# Side-chain requirements of a nanobody against an FKBP-type isomerase

The surface covered by the binder on the FKBP-type peptidyl-prolyl cis-trans isomerase of Marinagarivorans algicola comprised an aromatic pocket, a charged rim and an adjoining loop. The binder was a nanobody (VHH). All structures and binding effects described here came from computation rather than measurement.

Target sequence: MTTHQYLLTLFGLIALTGCVSHPIANPTHQNQDAKTNLAFAEQYLAGVKLQPGTQVTDSGLAYRVLKTGYGCKPTADSDITIYYQAQLADGMKVVDSSYLRGRPDTYPLNQMIAAWREALPMMAEGSSWELYVPPHLAYGSQGAGRAIPPNAAMAFRIELLKAGTCAMQFKRG

Starting nanobody: QVQLQESGGGLVQPGGSLRLSCAASGSISGLVEIGWYRQPPGKQREWVATIDRDGDPSYADSVKGRFAISRDNAKNTVYLQMNDLKPEDTAVYYCNALRSGMQSWGQGTQVTVSS

This is the structural model for those sequences.
């Protein structure tokens, strides 16, 4: 009844390891299984919301403040200048990083994914946040290209270097 | 945002060739990936070929060995060389450029392979 029975049951359905394979060798969250990816995304977001310091907005966006900033905040139409790293929540695969390119990037905020359009106006210039993004605030059931599967939750680290329009509005430069 | 413009579509006989171009309004060297999708008549859009940041191409099984993707970062242009075309390749071909915080689609170019 002991460990053999539970191990067999677990590994037969949920935890096929190695040879007894957890689905370690073949991720079940690829583009071909949108339903499985959505379930994983829900579990991921539920887990991060339990971590100390995590805040959740009405949209379901979760975030943590890694570094407080004291400058002004972007508006919806600002051109924001950031360092960032983007990861798929499943496996924490890095899909994009301005840090690896060695320079920040400037983007028109109103053309970014919903998570960025919501989060960046809450960030003061000089701050760094970590975002935990459900699929509907990123690329949804469609995904994006080959790199972002359907219903992928994503994590972003964002360092806001320039908030854009707000500084020029007050002529402080 | 990167704006994308496809060209090079047209009518071709089975066994023929076409070369599609996708001109980007800005640099393509920093994109996560850029590539081609197609929408056959009455079907959903499907992936065709992608070239990633490192210049590594990938292809759908249905086009391997017949299609070749390449890019010219100096011209901010991606090409799809399509050889040995078949009626099944008839579709609107779309260029797609991906950054982690946004993606862009072109307007599409029609490819018709008449049998």
């Amino acid at each position: 009844m002991t460990t053999h029975q539970y191990l067999l049951t677990l590994f037969g359905l949920i935890a096929l390891t190695g040879c007894v394979s957890h689905p370690i060798a073949n991720p079940t969250h690829q583009n071909q299984d949108a339903k499985t990816n959505l379930a994983f995304a829900e579990q991921y977001l539920a887990g991060v919301k339990l971590q100390p310091g995590t805040q959740v907005t009405d949209s379901g966006l979760a975030y943590r403040v890694l570094k407080t900033g004291y400058g002004c905040k972007p508006t919806a139409d600002s051109d924001i200048t950031i360092y960032y790293q983007a990861q798929l929540a499943d496996g924490m695969k890095v899909v994009d990083s301005s840090y690896l390119r060695g320079r920040p990037d400037t983007y028109p905020l109103n053309q970014m994914i919903a998570a960025w359009r919501e989060a960046l106006p809450m960030m003061a210039e000089g701050s760094s946040w970590e975002l935990y993004v459900p699929p509907h605030l990123a690329y949804g059931s469609q995904g994006a290209g080959r790199a972002i599967p359907p219903n992928a939750a994503m994590a972003f680290r964002i360092e806001l270097l320039k908030a854009g329009t707000c500084a020029m509005q007050f002529k402080r430069g | 945002q990167v704006q994308l413009q496809e060209s090079g579509g047209g009518l071709v006989q089975p066994g023929g060739s076409l070369r599609l171009s996708c001109a980007a309004s800005g640099s393509i060297s920093g994109l996560v990936e850029i590539g081609w999708y197609r929408q056959p008549p009455g079907k959903q859009r499907e992936w065709v070929a992608t070239i990633d940041r490192d210049g590594d191409p990938s292809y759908a099984d249905s086009v391997k060995g017949r299609f070749a993707i390449s890019r010219d970062n100096a011209k901010n242009t991606v090409y799809l060389q399509m050889n040995d075309l078949k009626p099944e390749d008839t579709a609107v071909y779309y260029c797609n450029a991906l950054r982690s915080g946004m993606q862009s689609w072109g307007q599409g170019t029609q490819v018709t392979v008449s049998s």

Residues were numbered sequentially along each chain, not by an antibody scheme. Initially, the binder's CDR3 loop lay against target D96, Y107, M112 and Y139, while CDR1 and CDR2 reached target D96 and R146. Each candidate carried binder mutations made on the reference, the best design up to that point, and these were kept only when it became the new reference.

## 1. E33Q+L98S

In silico, the affinity of E33Q+L98S fell far below the reference. Binder E33 had hydrogen-bonded to the backbone of target R146 and A147, and binder L98 had rested against target A144 and I148. No reliable pose emerged, and neither mutation could be blamed individually.

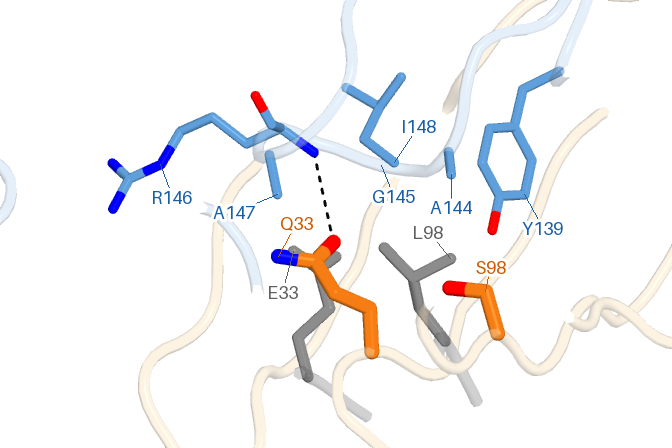
E33Q+L98S near target A144, R146 and I148, with old side chains gray, new ones orange and target residues blue. The close-ups each come from a single predicted structure, whose polar contacts are dashed; only those that persist from model to model count as bonds in the text.

## 2. E33T+Q103F

Candidate E33T+Q103F was predicted to be strongly affinity-lowering. Threonine may have been too short to reach the target loop backbone, but binder Q103, which had touched target Y139, changed too. The complex was too uncertain to interpret.

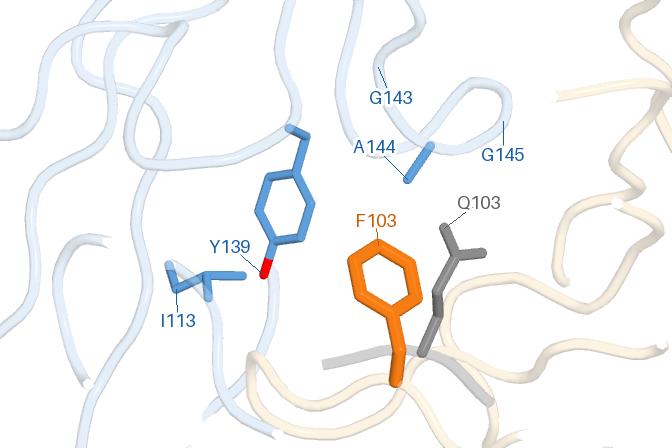
Q103F near target I113, Y139 and A144.

## 3. S100F+G101L

According to the prediction, S100F+G101L left the binder about as good at holding the target, and it was not retained. Phenylalanine met target Y84, Y107 and W116, while leucine reached target I113, W116, Y139 and F156. This nonpolar burial perhaps offset the lost hydrogen bonds to target D96 and I113.

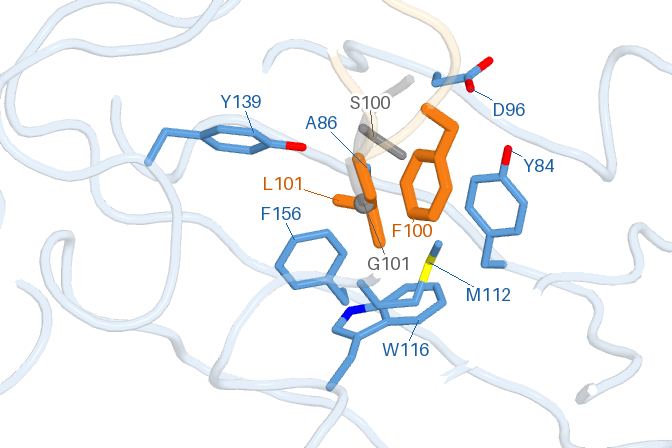
S100F+G101L among target Y84, D96, W116 and F156.

## 4. M102F

With M102F, the modelled interaction was strengthened, and this candidate became the reference. The CDR3 phenylalanine preserved the contact with target M112 and the backbone hydrogen bond to target Y139, and added packing against target Y107. That aromatic contact probably helped, as may a new salt bridge between binder R99 and target D105.

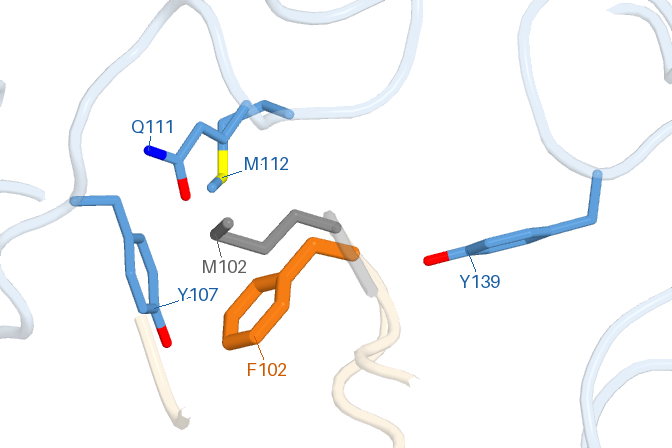
M102F beside target Y107, M112 and Y139.

## 5. Y59W+F102V

The computed affinity of Y59W+F102V declined relative to the reference. Binder position 59, in CDR2, made no persistent target contact before or after. The smaller valine kept target M112 but lost target Y107, making it the likelier, though unproven, cause.

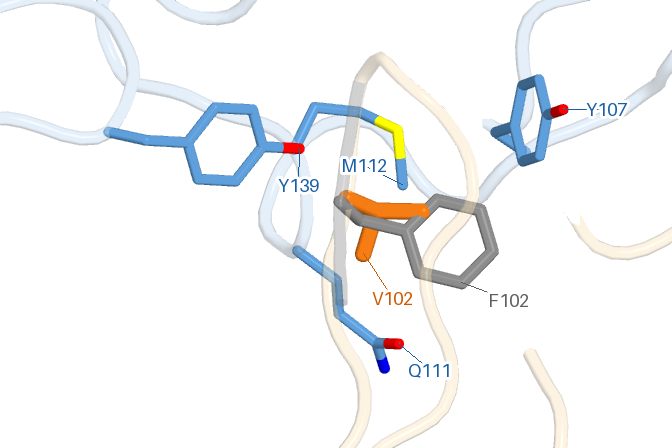
F102V beside target Y107 and M112.

## 6. V32P+F102V

V32P+F102V was classed by the prediction as sharply affinity-lowering. Valine reached target Y107 this time but lacked the backbone hydrogen bond to target Y139. The CDR1 proline added contact with target V95, while binder R53 lost its salt bridge to target D96, suggesting a disturbance of the rim.

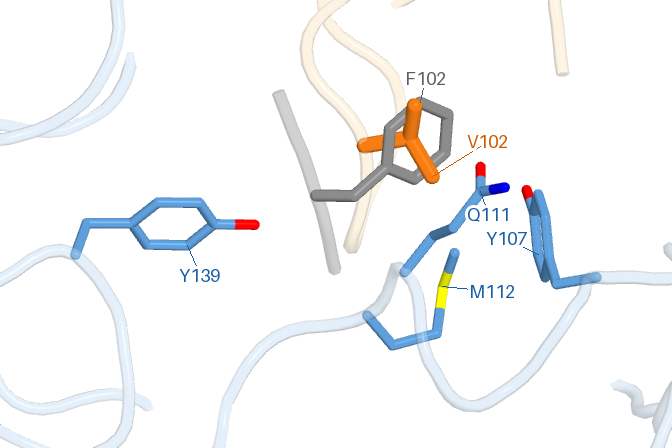
F102V with target Y107, M112 and Y139.

## 7. R99K+Q103H

R99K+Q103H was predicted to make the binder much worse at holding the target. In CDR3, R99 had bonded to target D105 and Y107, and Q103 had lain against target Y139. Lysine conserved the charge, but without a credible pose the loss remained unexplained.

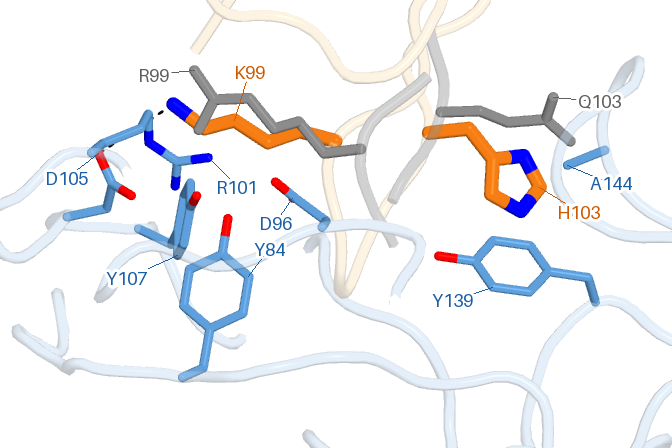
R99K+Q103H near target D105, Y107 and Y139.

## 8. R99T+F102M

In R99T+F102M, the predicted interaction was weakened. Threonine kept the backbone hydrogen bond to target Y139 but lost the bonds to target D105 and Y107. Methionine reversed the earlier favorable mutation and no longer touched target Y107, so threonine's own cost was unclear.

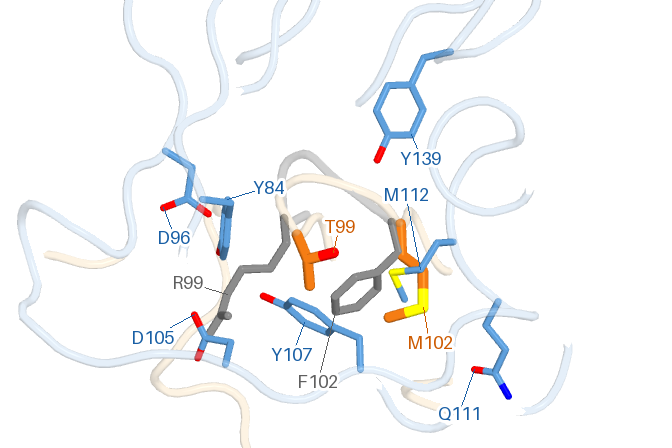
R99T+F102M near target D105, Y107 and M112.

## 9. L98F

In silico, affinity dropped steeply with L98F alone, and the binder could not be placed reliably. This CDR3 leucine had fitted against target A144 and I148, in a space plausibly too tight for a rigid aromatic ring.

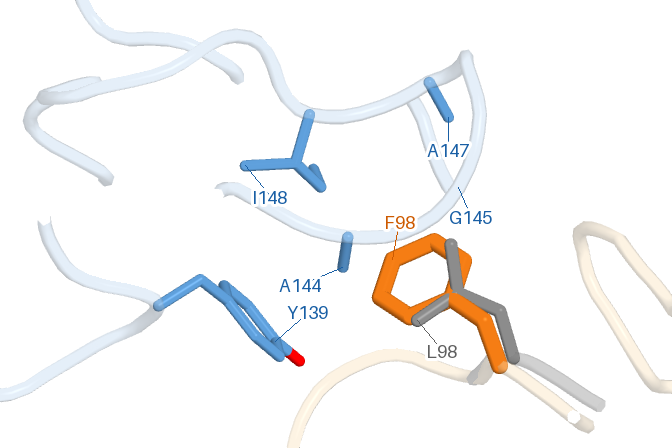
L98F beside target Y139, A144 and I148.

## 10. R53P+G101R

Candidate R53P+G101R was computed to be strongly affinity-lowering. Proline removed the CDR2 salt bridge to target D96. The new CDR3 arginine formed its own bridge to that aspartate, but placed a charge among pocket aromatics and near the target's R101. Either change could have been costly.

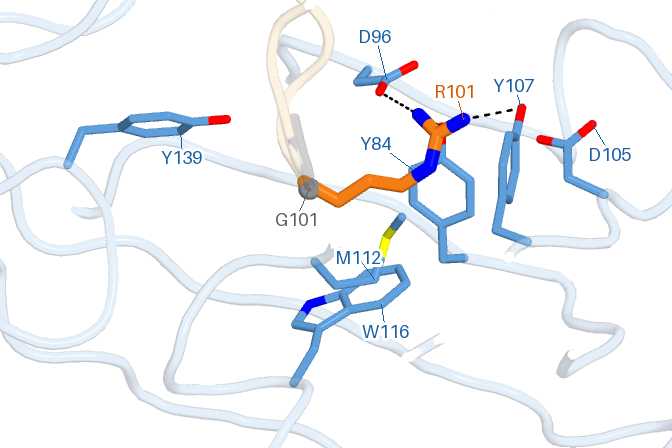
G101R among target Y84, D96, Y107 and W116.

## 11. R99Q+G101P

According to the prediction, R99Q+G101P made the binder better at holding the target, and both mutations joined M102F in the reference. Proline nestled against target Y84, Y107, M112 and W116 while preserving the backbone hydrogen bond with target I113. Glutamine gave up the bridge to target D105, but bonded to target D96 and removed a positive charge near target R101. Pocket filling and reduced repulsion may both have contributed.

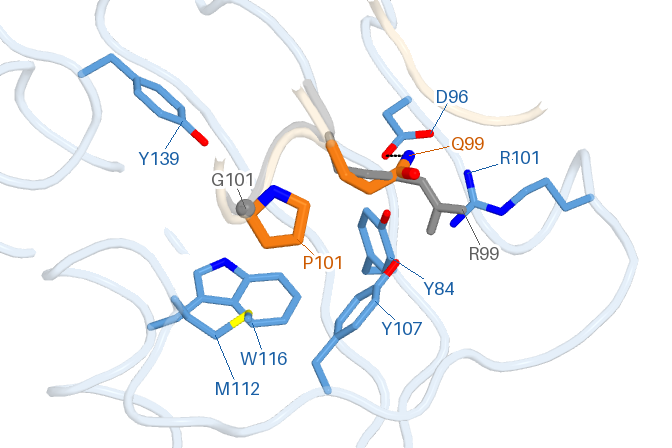
R99Q+G101P among target Y84, D96, R101 and W116.

## 12. R53M+P101D

With R53M+P101D, the modelled interaction was greatly weakened. Methionine could not maintain the salt bridge to target D96. Aspartate lost contact with target Y84 and brought a negative charge into the pocket near target D96, presumably an unfavorable setting.

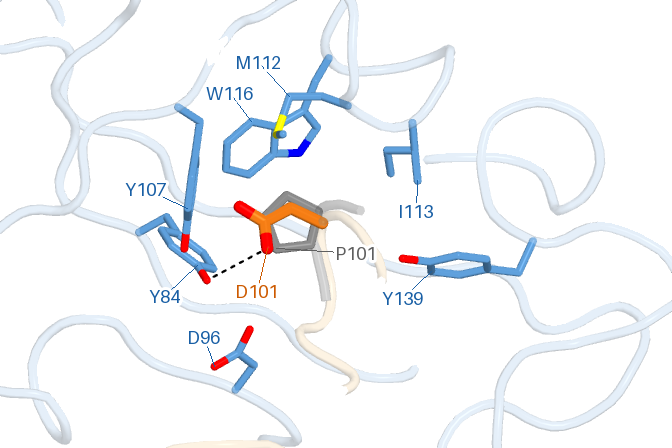
P101D near target Y84, D96 and W116.

## 13. Y59F+S100N

The computed affinity of Y59F+S100N fell far below the reference, and no dependable pose resulted. Binder Y59 had made no lasting target contact, whereas binder S100 had hydrogen-bonded to target D96 and Y139. The serine replacement was therefore the more plausible cause, although it was not isolated.

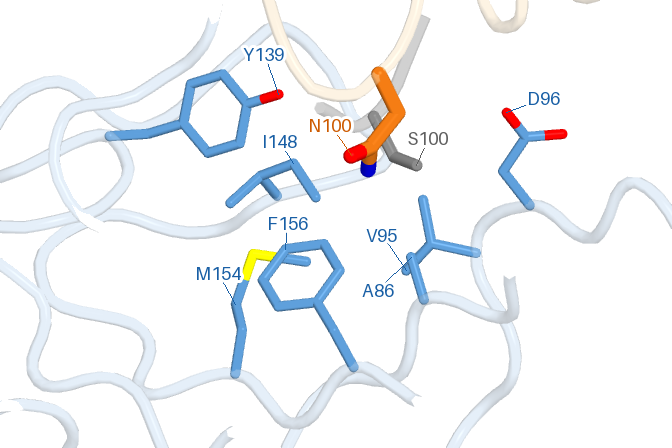
S100N near target V95, D96 and Y139.

## 14. T50I+P57L

T50I+P57L was predicted to be affinity-enhancing, and both CDR2 mutations entered the reference. Threonine had only grazed target R146, whereas isoleucine settled against target G145, whose lack of a side chain allows close approach. Leucine made no sustained target contact, so any contribution from it was probably indirect. The two effects were not separated.

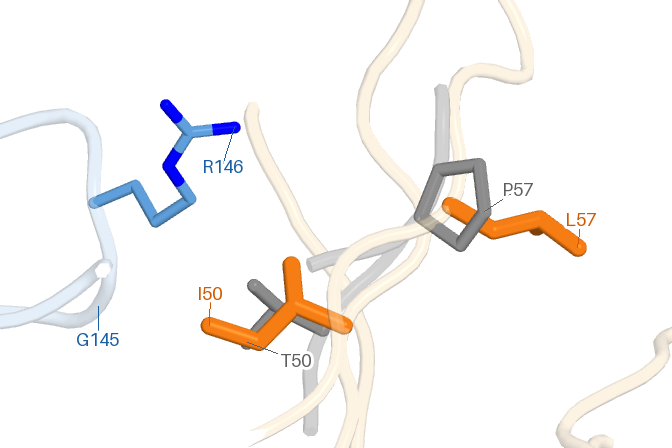
T50I+P57L with target G145 and R146.

## 15. R53N+P101Y

R53N+P101Y was expected to leave the binder much worse at holding the target. Asparagine lost the salt bridge to target D96, and binder Q99 lost its hydrogen bond to the same residue. Tyrosine stayed in the pocket but no longer touched target Y84, suggesting a poorer fit.

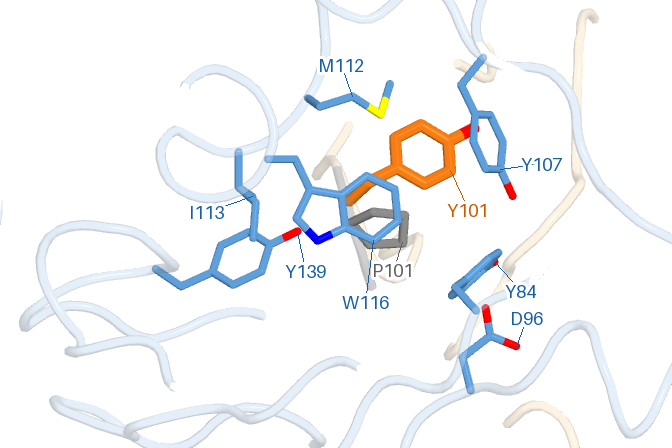
P101Y among target Y84, Y107, M112 and W116.

## 16. R53K+P101I

In R53K+P101I, the predicted interaction was severely weakened. The pose shifted, and lysine, despite its positive charge, did not hold target D96. Isoleucine still touched target M112 and W116, but lost target Y84 and Y107 and the backbone bond with target I113.

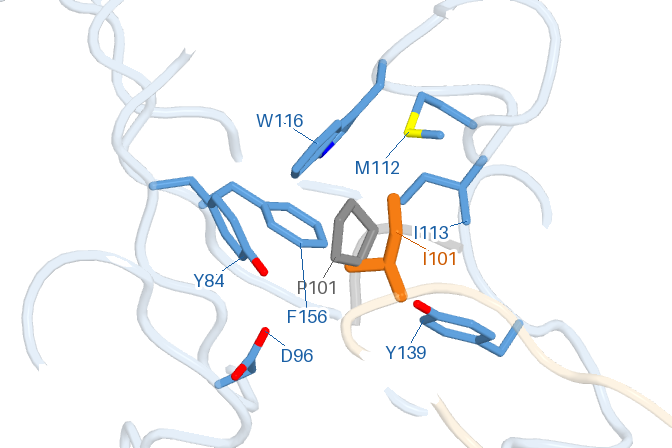
P101I with target M112, I113 and W116.

## 17. P101I

In silico, P101I alone lowered affinity relative to the reference. Isoleucine kept proline's contacts and added target F156, but binder L98 lost target I148 and binder Q99 lost its bond to target D96. Proline's rigidity may thus have positioned its neighbors. The larger decline in candidate 16 pointed to an additional cost from R53K.

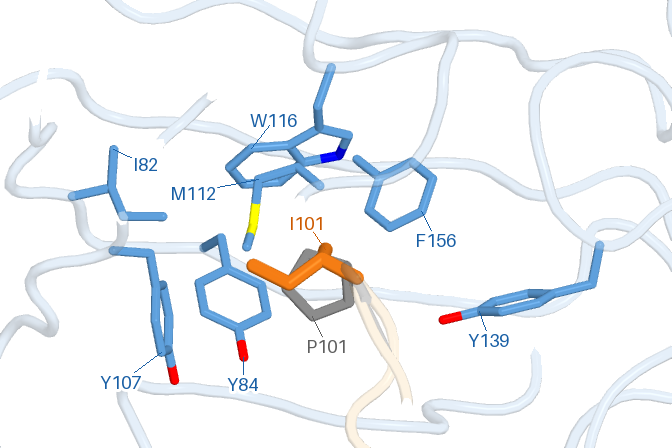
P101I among target Y84, Y107, W116 and F156.

## The best design and the target's preferences

Candidate 14, carrying T50I+P57L+R99Q+G101P+M102F, was the best overall and was predicted to bind far better than the starting nanobody.

Final sequence: QVQLQESGGGLVQPGGSLRLSCAASGSISGLVEIGWYRQPPGKQREWVAIIDRDGDLSYADSVKGRFAISRDNAKNTVYLQMNDLKPEDTAVYYCNALQSPFQSWGQGTQVTVSS

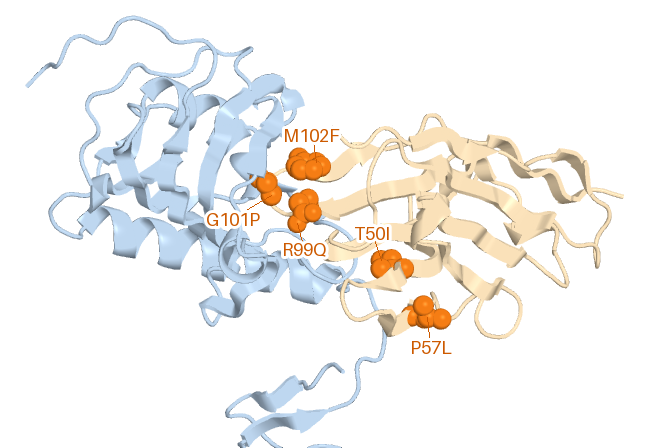
The final complex, with the target pale blue, the binder pale orange and side chains differing from the start as orange spheres.

The predictions favored an interface centered on CDR3, with a compact proline at binder position 101 in the aromatic pocket and phenylalanine at 102 against target Y107 and M112. Of the retained mutations, only M102F was introduced alone. Around target D96, they favored a binder arginine at 53 and neutral hydrogen-bonding residues, Q99 and S100. Along the target loop, the preferred design used binder E33 for hydrogen bonds to the backbone and aliphatic I50 and L98 for packing.

The predictions disfavored phenylalanine at binder position 98, isoleucine in place of proline at 101, and valine or methionine at 102. Every candidate that replaced binder E33, R53 or Q103, or put a charge at 101, also fared much worse, although each carried a second mutation. Added bulk was not sufficient: the favored side chains filled the pocket while leaving the polar bonds around it intact.